# Editing a nanobody against ribonuclease P protein

The target is the ribonuclease P protein component from Desulfobulbaceae.

Target sequence: MQRSGQRNSKRLRKTGEFNRVYRNGARLYGKGFTLVYLRDEQSDNRVSESRLGISVPRKVGNAVQRNRIKRIIREAFRLHREVFPQYSDIVFAVRPGFPLTGMQAVRDAVAVLITRGMK

Starting nanobody, numbered sequentially along the chain: QVQLVESGGGLVQAGGTLKLSCAASGSISNFLVMAWYRQAPGKQRELVASITISGTTDYADSVKGRFTISKDNAENTLYLRMNSLKPEDTAVYYCKALKALNNKLYDYWGQGTQVTVSS

Here is the predicted structure of the unmutated complex.
Amino acid sequence: MQRSGQRNSKRLRKTGEFNRVYRNGARLYGKGFTLVYLRDEQSDNRVSESRLGISVPRKVGNAVQRNRIKRIIREAFRLHREVFPQYSDIVFAVRPGFPLTGMQAVRDAVAVLITRGMK
Amino acid sequence: QVQLVESGGGLVQAGGTLKLSCAASGSISNFLVMAWYRQAPGKQRELVASITISGTTDYADSVKGRFTISKDNAENTLYLRMNSLKPEDTAVYYCKALKALNNKLYDYWGQGTQVTVSS
């Protein structure tokens, strides 16, 4: 039974964590998704790593489709964290019509948003 | 370290065409995004166009249909073809590149080339 807790700090899981980001975060608008991020220094943890939460409402697709979307987004974050906002809690909010079908497409779409206007 | 050098700017009458080049000092084949920005006097620098490593392009609304971004990996050069130029396109144009290496994101900027569109 090896390790899995080593990665728990990299995900947003609780409704309160999502709501804090939605209330206070800056928004980057992509085709079929919104990236909401909140740059904070946590007083108890000086974590240099960003954390990712993913929201895929039922209107986006059936359970198989929604789980596949979550998987490619998580893979993009895992393999290409550098294109995502740094030192941030991030919500990747998917909307109906989400056009991205693979991890590289997600990476490229996020890189375009960062190029456009994250400050 | 990558150096970016823009060329092809100049004075052109409204309705005219210019082609900007951005020569990189090394390979551009693994840059995640390359982009053109512009800054008019008294205004903030703004994104004009971008192209991803996968070839996906994006344009500011003000230039859609008039400008075309492209790159040539063999020549390590980024291009911007500007058609139907307007006095409002007058600005210094900058080349930008984003490179991911060892989980870090590096950005590089050129020094800029002046474009002046006369009425």

All structures and binding changes here are computed predictions, unconfirmed by measurement.

## I to N at position 53

The nanobody's I53, in CDR2, grazes the target's R107 and D108. With N there, would you expect a stronger or weaker binder?

Result: Weaker, by prediction, so the starting design remains the reference, our running best. The candidate has no reliable bound arrangement to inspect, but a polar amide may suit this spot less than a hydrocarbon side chain.

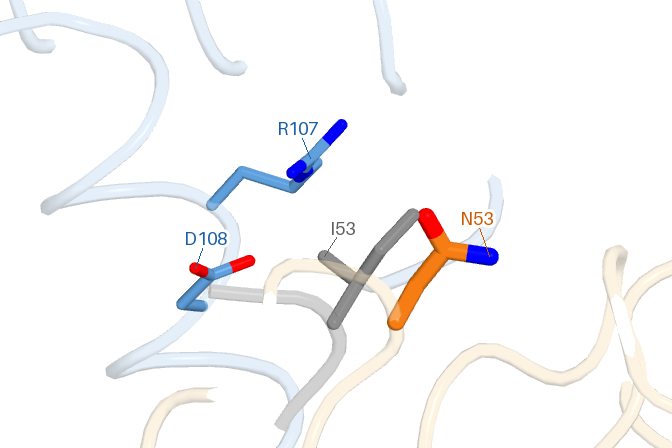
I to N at position 53, with the old side chain gray, the new one orange, and target residues R107 and D108 blue. Here and below, any dashes link polar atoms that lie close in one sampled model; only those that persist from model to model count as bonds in the text.

## A to H at position 35, L to Y at 98, A to R at 100, L to H at 105

The binder's A35 and L98 brush target T115, while its A100 and L105 rest against target E82. Does making all four more polar help or hurt?

Result: It hurts predicted binding, and the reference stands. The new contacts are uncertain. Larger side chains may crowd the interface, though no single edit can be blamed.

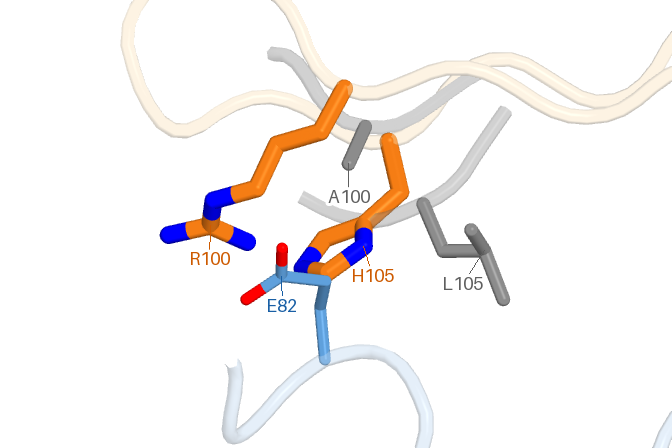
A to R at position 100 and L to H at 105, overlaid on the reference pose near target E82.

## T to N at position 52

The binder's T52, in CDR2, sits against target D108. Does N improve complementarity here?

Result: No, modelled binding worsens, and T52 stays. The candidate cannot be placed with confidence. Both residues can form hydrogen bonds, so the compact, branched shape of T may be what matters.

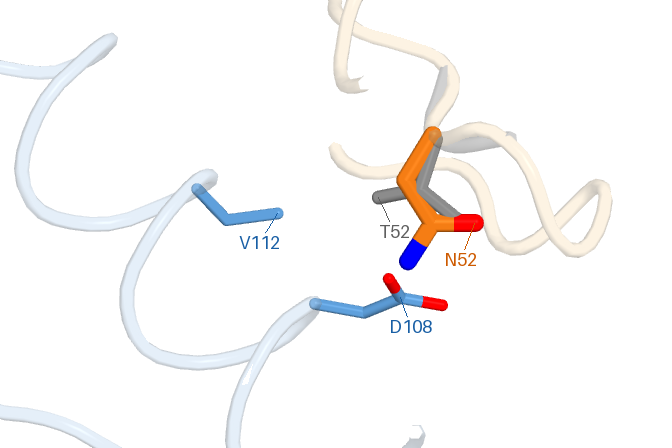
T to N at position 52, overlaid on the reference pose beside target D108 and V112.

## I to S at position 53, S to Q at 54, D to Y at 58, L to F at 98

Binder I53 skims target R107 and D108, and binder S54 hydrogen-bonds to that D108. Binder D58 meets target V112 and salt-bridges to R116, while binder L98 brushes target T115. Should these edits go into affinity maturation?

Result: No; they are predicted to undermine binding and are dropped. No dependable structure emerges, but disturbing several CDR2 contacts at once is a plausible cost.

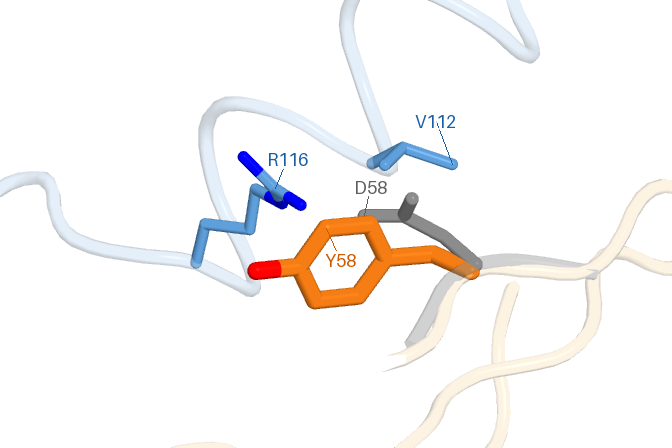
D to Y at position 58, overlaid on the reference pose near target V112 and R116.

## N to K at position 103

The binder's N103, in CDR3, only just reaches target E82. Would K make a stronger or weaker binder?

Result: Stronger, by prediction, and this candidate becomes the reference. K103 still only grazes target E82, and binder D58 loses its contact with target V112. The contacts do not explain the gain, though longer-range attraction to acidic target residues may contribute.

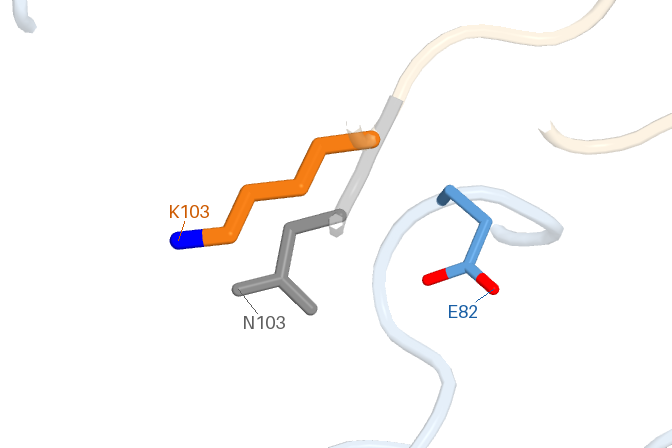
N to K at position 103, beside target E82.

## L to F at position 32, S to V at 54, D to N at 58, K to A at 96

Binder L32 lightly touches target V83, R107 and A111, and binder K96 grazes target T115. The binder's S54 hydrogen-bonds to target D108, and its D58 pairs with target R116. Do these edits help or hurt?

Result: They hurt predicted binding badly, so the reference holds. The pose is unresolved. Removing both a hydroxyl and an acid could strip CDR2 of polar contacts, but the effects cannot be separated.

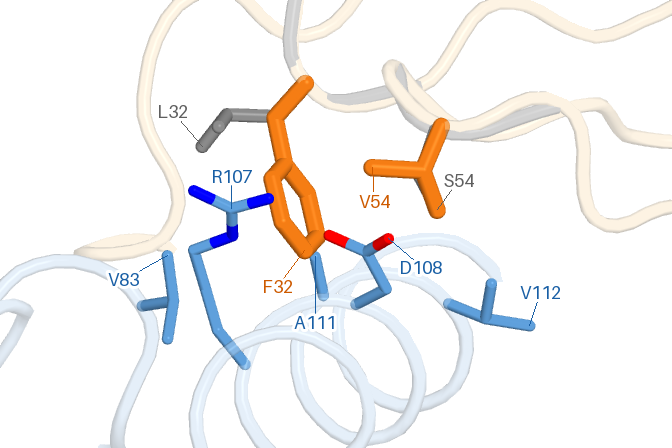
S to V at position 54 and L to F at 32, overlaid on the reference pose near target V83, R107 and D108.

## T to R at position 52, L to W at 98, K to H at 103, L to R at 105

Binder T52 rests on target D108 and hydrogen-bonds to it. In CDR3, L98 skims target A111 and T115, K103 grazes target E82, and L105 lies against target E82 and V83. Do these edits improve complementarity?

Result: No, computed binding worsens sharply, and none is kept. Without a trustworthy pose, we can only suspect that the added bulk outweighs any attraction between R and the target's acids.

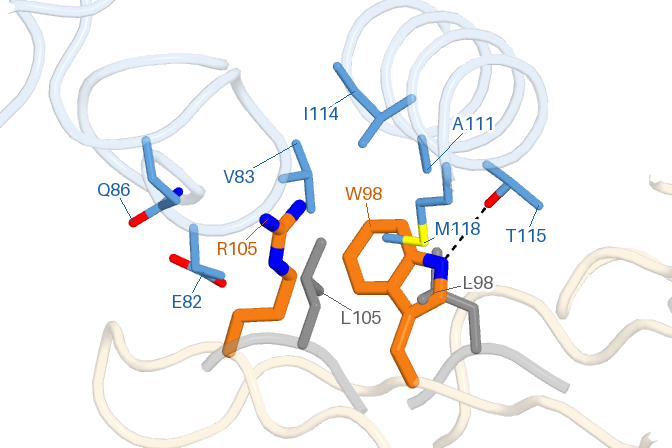
L to R at position 105 and L to W at 98, near target E82, V83, A111 and T115.

## S to D at position 54, D to E at 58, L to W at 98, L to I at 105

In CDR2, S54 hydrogen-bonds to target D108 and D58 salt-bridges to target R116. In CDR3, L98 brushes target A111 and T115, and L105 leans on target E82 and V83. Should this set be carried forward?

Result: No; it is expected to undermine binding severely. The arrangement is uncertain, but an acid at 54 could repel target D108, and W may be too large for position 98.

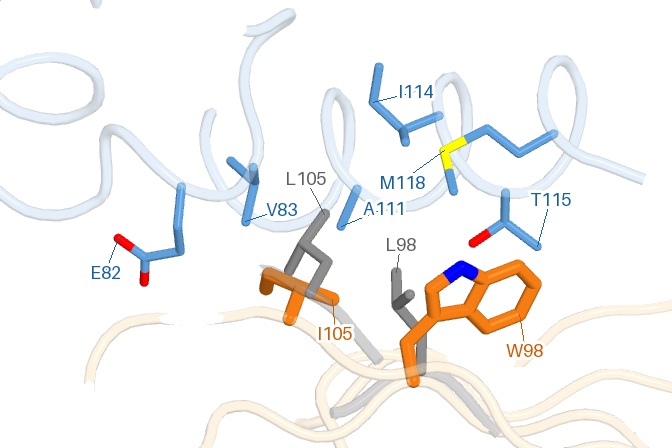
L to I at position 105 and L to W at 98, overlaid on the reference pose near target E82, V83 and T115.

## L to Y at position 32

The binder's L32, in CDR1, makes only glancing contact with target V83, R107 and A111. Would you call the Y version stronger or weaker?

Result: Much stronger in the prediction, making it the new reference. Y32 hydrogen-bonds to target H80 and E82 and nestles against both, as well as V83 and R107. The ring probably fills space that L leaves open, while its hydroxyl reaches polar partners.

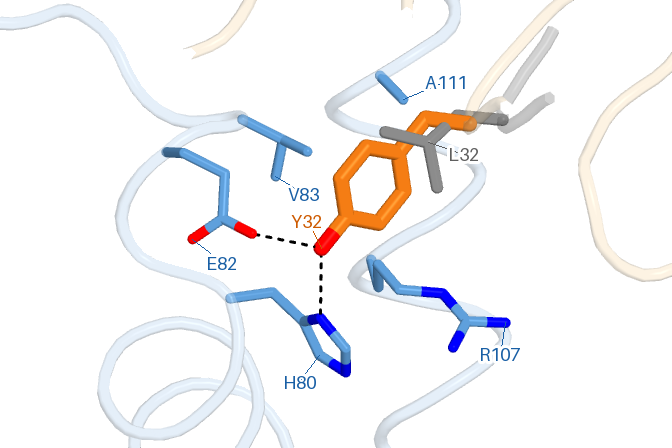
L to Y at position 32, among target H80, E82, V83, R107 and A111.

## Y to H at position 32, V to L at 33, T to I at 52, K to H at 96

Binder Y32 hydrogen-bonds to target H80 and E82, as binder T52 does to target D108. The binder's V33 rests on target A111 and T115, and its K96 skims that T115. Do these edits help or hurt?

Result: They hurt greatly in the model, and the reference is unchanged. No convincing pose is found. H has a shorter reach than Y, and I lacks the hydroxyl of T, so lost hydrogen bonds may contribute.

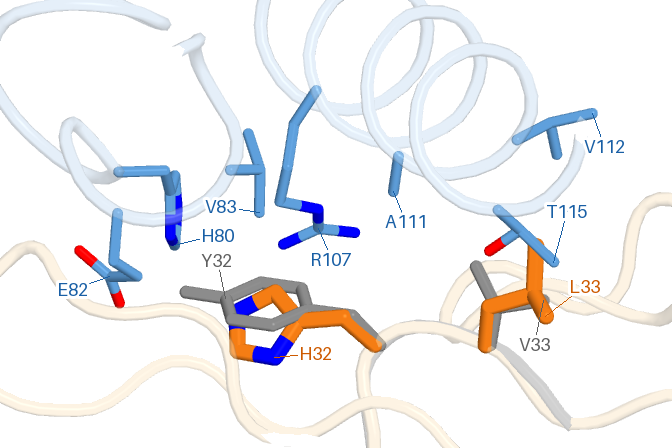
Y to H at position 32 and V to L at 33, overlaid on the reference pose near target H80, E82, A111 and T115.

## I to L at position 53, D to E at 58, L to F at 98, K to R at 103

In CDR2, I53 grazes target R107 and D108, and D58 pairs with target R116. In CDR3, L98 now sits against target T115, and K103 brushes target E82. Do these edits improve complementarity?

Result: Yes, predicted binding improves, and all four enter the reference. Binder L53 settles against target R107, E58 keeps the salt bridge, and F98 covers target T115 and M118. Binder R103 salt-bridges to target E49, although it also approaches the target's positive R81. Binder S54 gains a backbone hydrogen bond to target D108.

Each edit preserves charge or hydrophobic character while changing shape or reach, which may refine the fit. The credit belongs to the set.

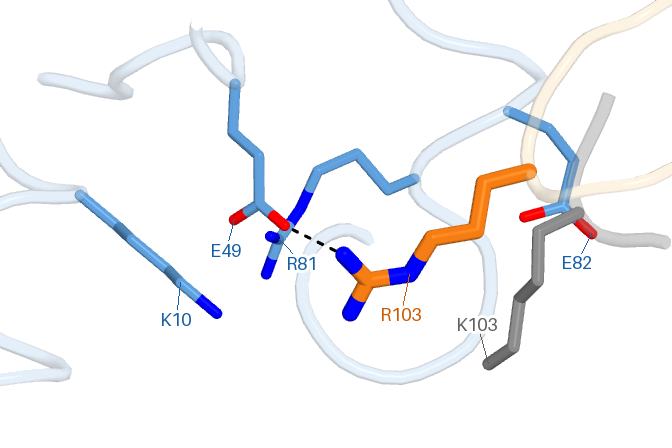
K to R at position 103, with target K10, E49, R81 and E82.

## S to Q at position 50, L to F at 53, K to F at 104, L to M at 105

In CDR2, S50 has no lasting target contact and L53 lies on target R107. In CDR3, K104 skims target E82 and Q86, and L105 meets target V83. Do these edits belong in affinity maturation?

Result: No; they are predicted to weaken binding greatly and are discarded. The contacts cannot be read reliably, leaving the cause open, though extra bulk in CDR2 is one possibility.

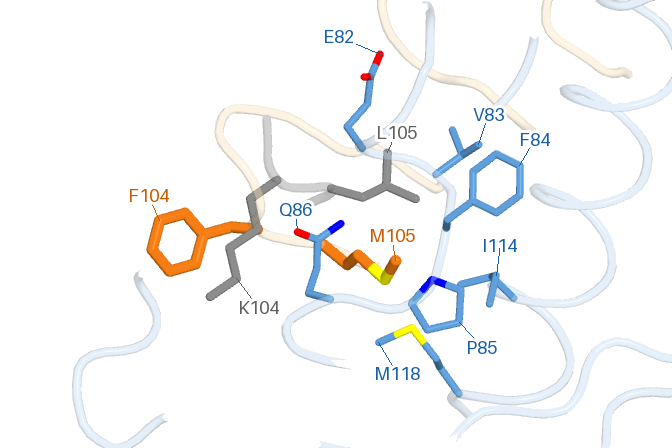
L to M at position 105 and K to F at 104, near target E82, V83, Q86 and M118.

## R to P at position 103

Binder R103 forms a salt bridge with target E49 while lying near target R81. Would P give a stronger or weaker binder?

Result: Far weaker, by prediction, so R103 stays. P103 merely brushes target Q86, and a new contact between binder V33 and target V112 does not compensate. Losing the positive charge probably matters, consistent with the earlier gain from K, and P may also constrain the loop unfavorably.

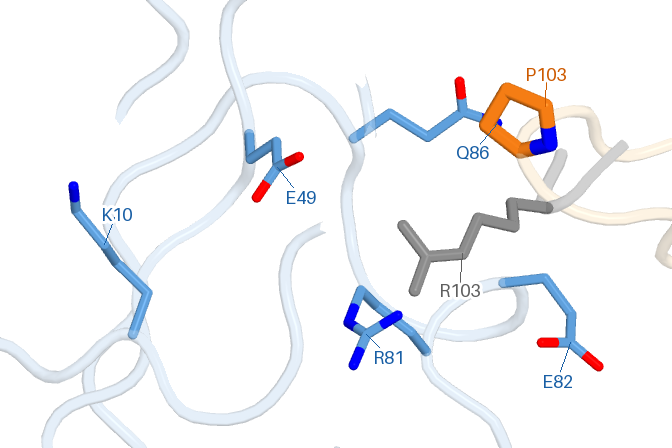
R to P at position 103, with target E49, R81, E82 and Q86.

## E to F at position 58

The binder's E58 forms a salt bridge with target R116. Does replacing it with F help or hurt?

Result: Neither; computed binding is comparable, and the reference keeps E58. F58 makes only light contact with target R116. The salt bridge may contribute little overall, as often happens when water competes for the charges.

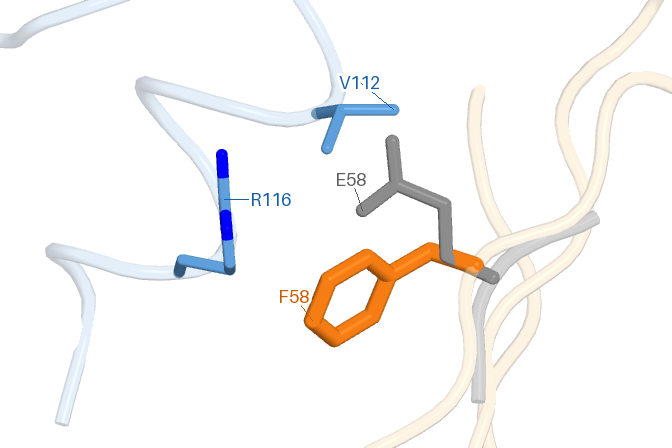
E to F at position 58, beside target V112 and R116.

## Y to W at position 32, S to K at 50, R to S at 103, K to R at 104

Binder Y32 fits against target H80, E82, V83 and R107, and binder R103 pairs with target E49. The binder's S50 has no steady partner, and its K104 grazes target E82 and Q86. Does this set improve the fit?

Result: No, modelled binding falls steeply, and the reference remains. The pose is doubtful. Losing the hydroxyl at 32 and the charge at 103 are plausible causes, given the single edits at those positions.

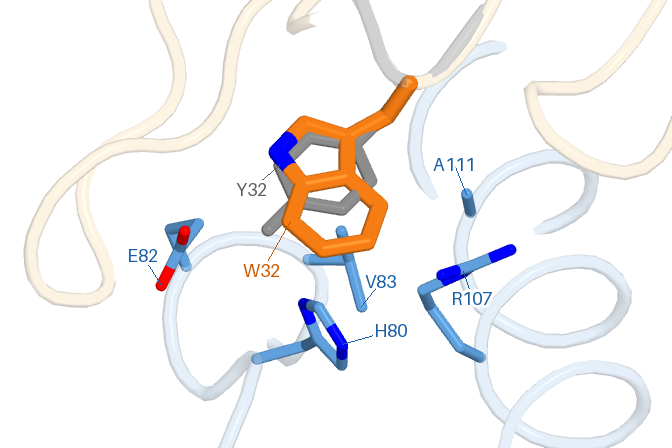
Y to W at position 32, overlaid on the reference pose near target H80, E82, V83 and R107.

## D to A at position 107

The binder's D107, in CDR3, makes no persistent contact with the target. Should A go into affinity maturation?

Result: Yes; it is predicted to boost binding and joins the reference. A107 just reaches target M118, a contact that seems too slight to explain the gain alone. Removing a charge may make it easier for CDR3 to lie beside that hydrophobic side chain.

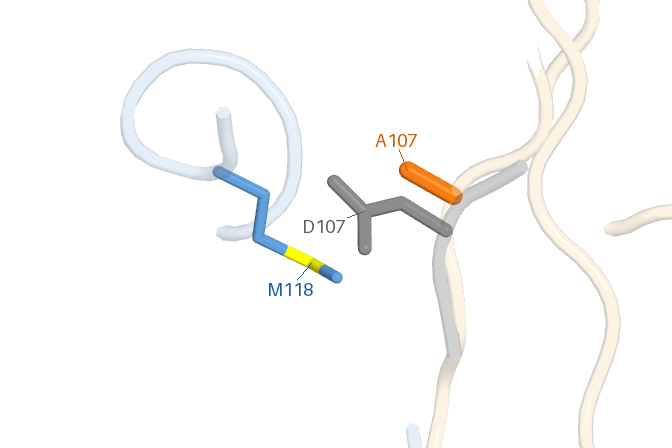
D to A at position 107, beside target M118.

## T to S at position 56

The binder's T56, in CDR2, has no stable partner on the target. Would S make the binder stronger or weaker?

Result: Neither; predicted binding is much as before, and T56 is retained. S56 also lacks steady contact, which may explain why losing a methyl group matters little. Binder R103 gains a backbone hydrogen bond to target Q86 without evident benefit.

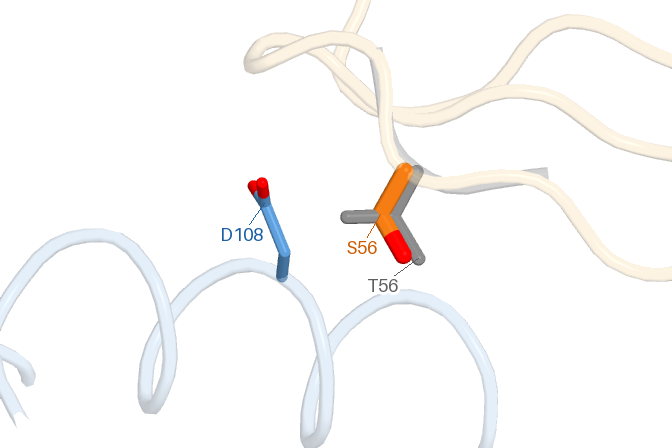
T to S at position 56, with target D108.

## What the predictions favor

The best design overall is the reference reached with D to A at position 107, predicted to bind far better than the start. It also carries L to Y at position 32, I to L at 53, D to E at 58, L to F at 98, and N to R at 103, by way of K.

Final sequence: QVQLVESGGGLVQAGGTLKLSCAASGSISNFYVMAWYRQAPGKQRELVASITLSGTTEYADSVKGRFTISKDNAENTLYLRMNSLKPEDTAVYYCKAFKALNRKLYAYWGQGTQVTVSS

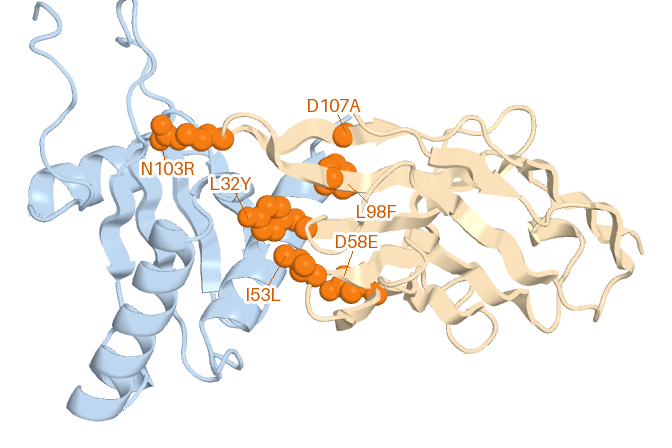
The final complex, with the target pale blue, the binder pale orange, and side chains that differ from the start as orange spheres.

In this confidently modelled interface, the clearest preference is for Y at binder position 32, a ring with a hydroxyl that reaches target H80 and E82. In CDR2, the predictions favor small hydroxyl side chains at 52 and 54 facing target D108, with an aliphatic residue at 53 against target R107. The binder's hydrophobic V33, F98 and L105 cover the target's A111, T115 and M118, and its A100 rests on target E82. Binder K96 and W109 hydrogen-bond to the backbone of target M118 and K119, respectively.

The predictions also favor A over D at binder position 107 and a long, positive side chain at 103. The salt bridge to target E49 is absent from the final model, where R103 remains near target R81, so that preference may not rest on one fixed pairing. Binder positions 56 and 58 appear more forgiving.

The edits to avoid, by prediction, are P at 103 and N at 52 or 53. Sets that replace S54, L105 or Y32, or put W at 98, also fare poorly, although those edits are never tested alone.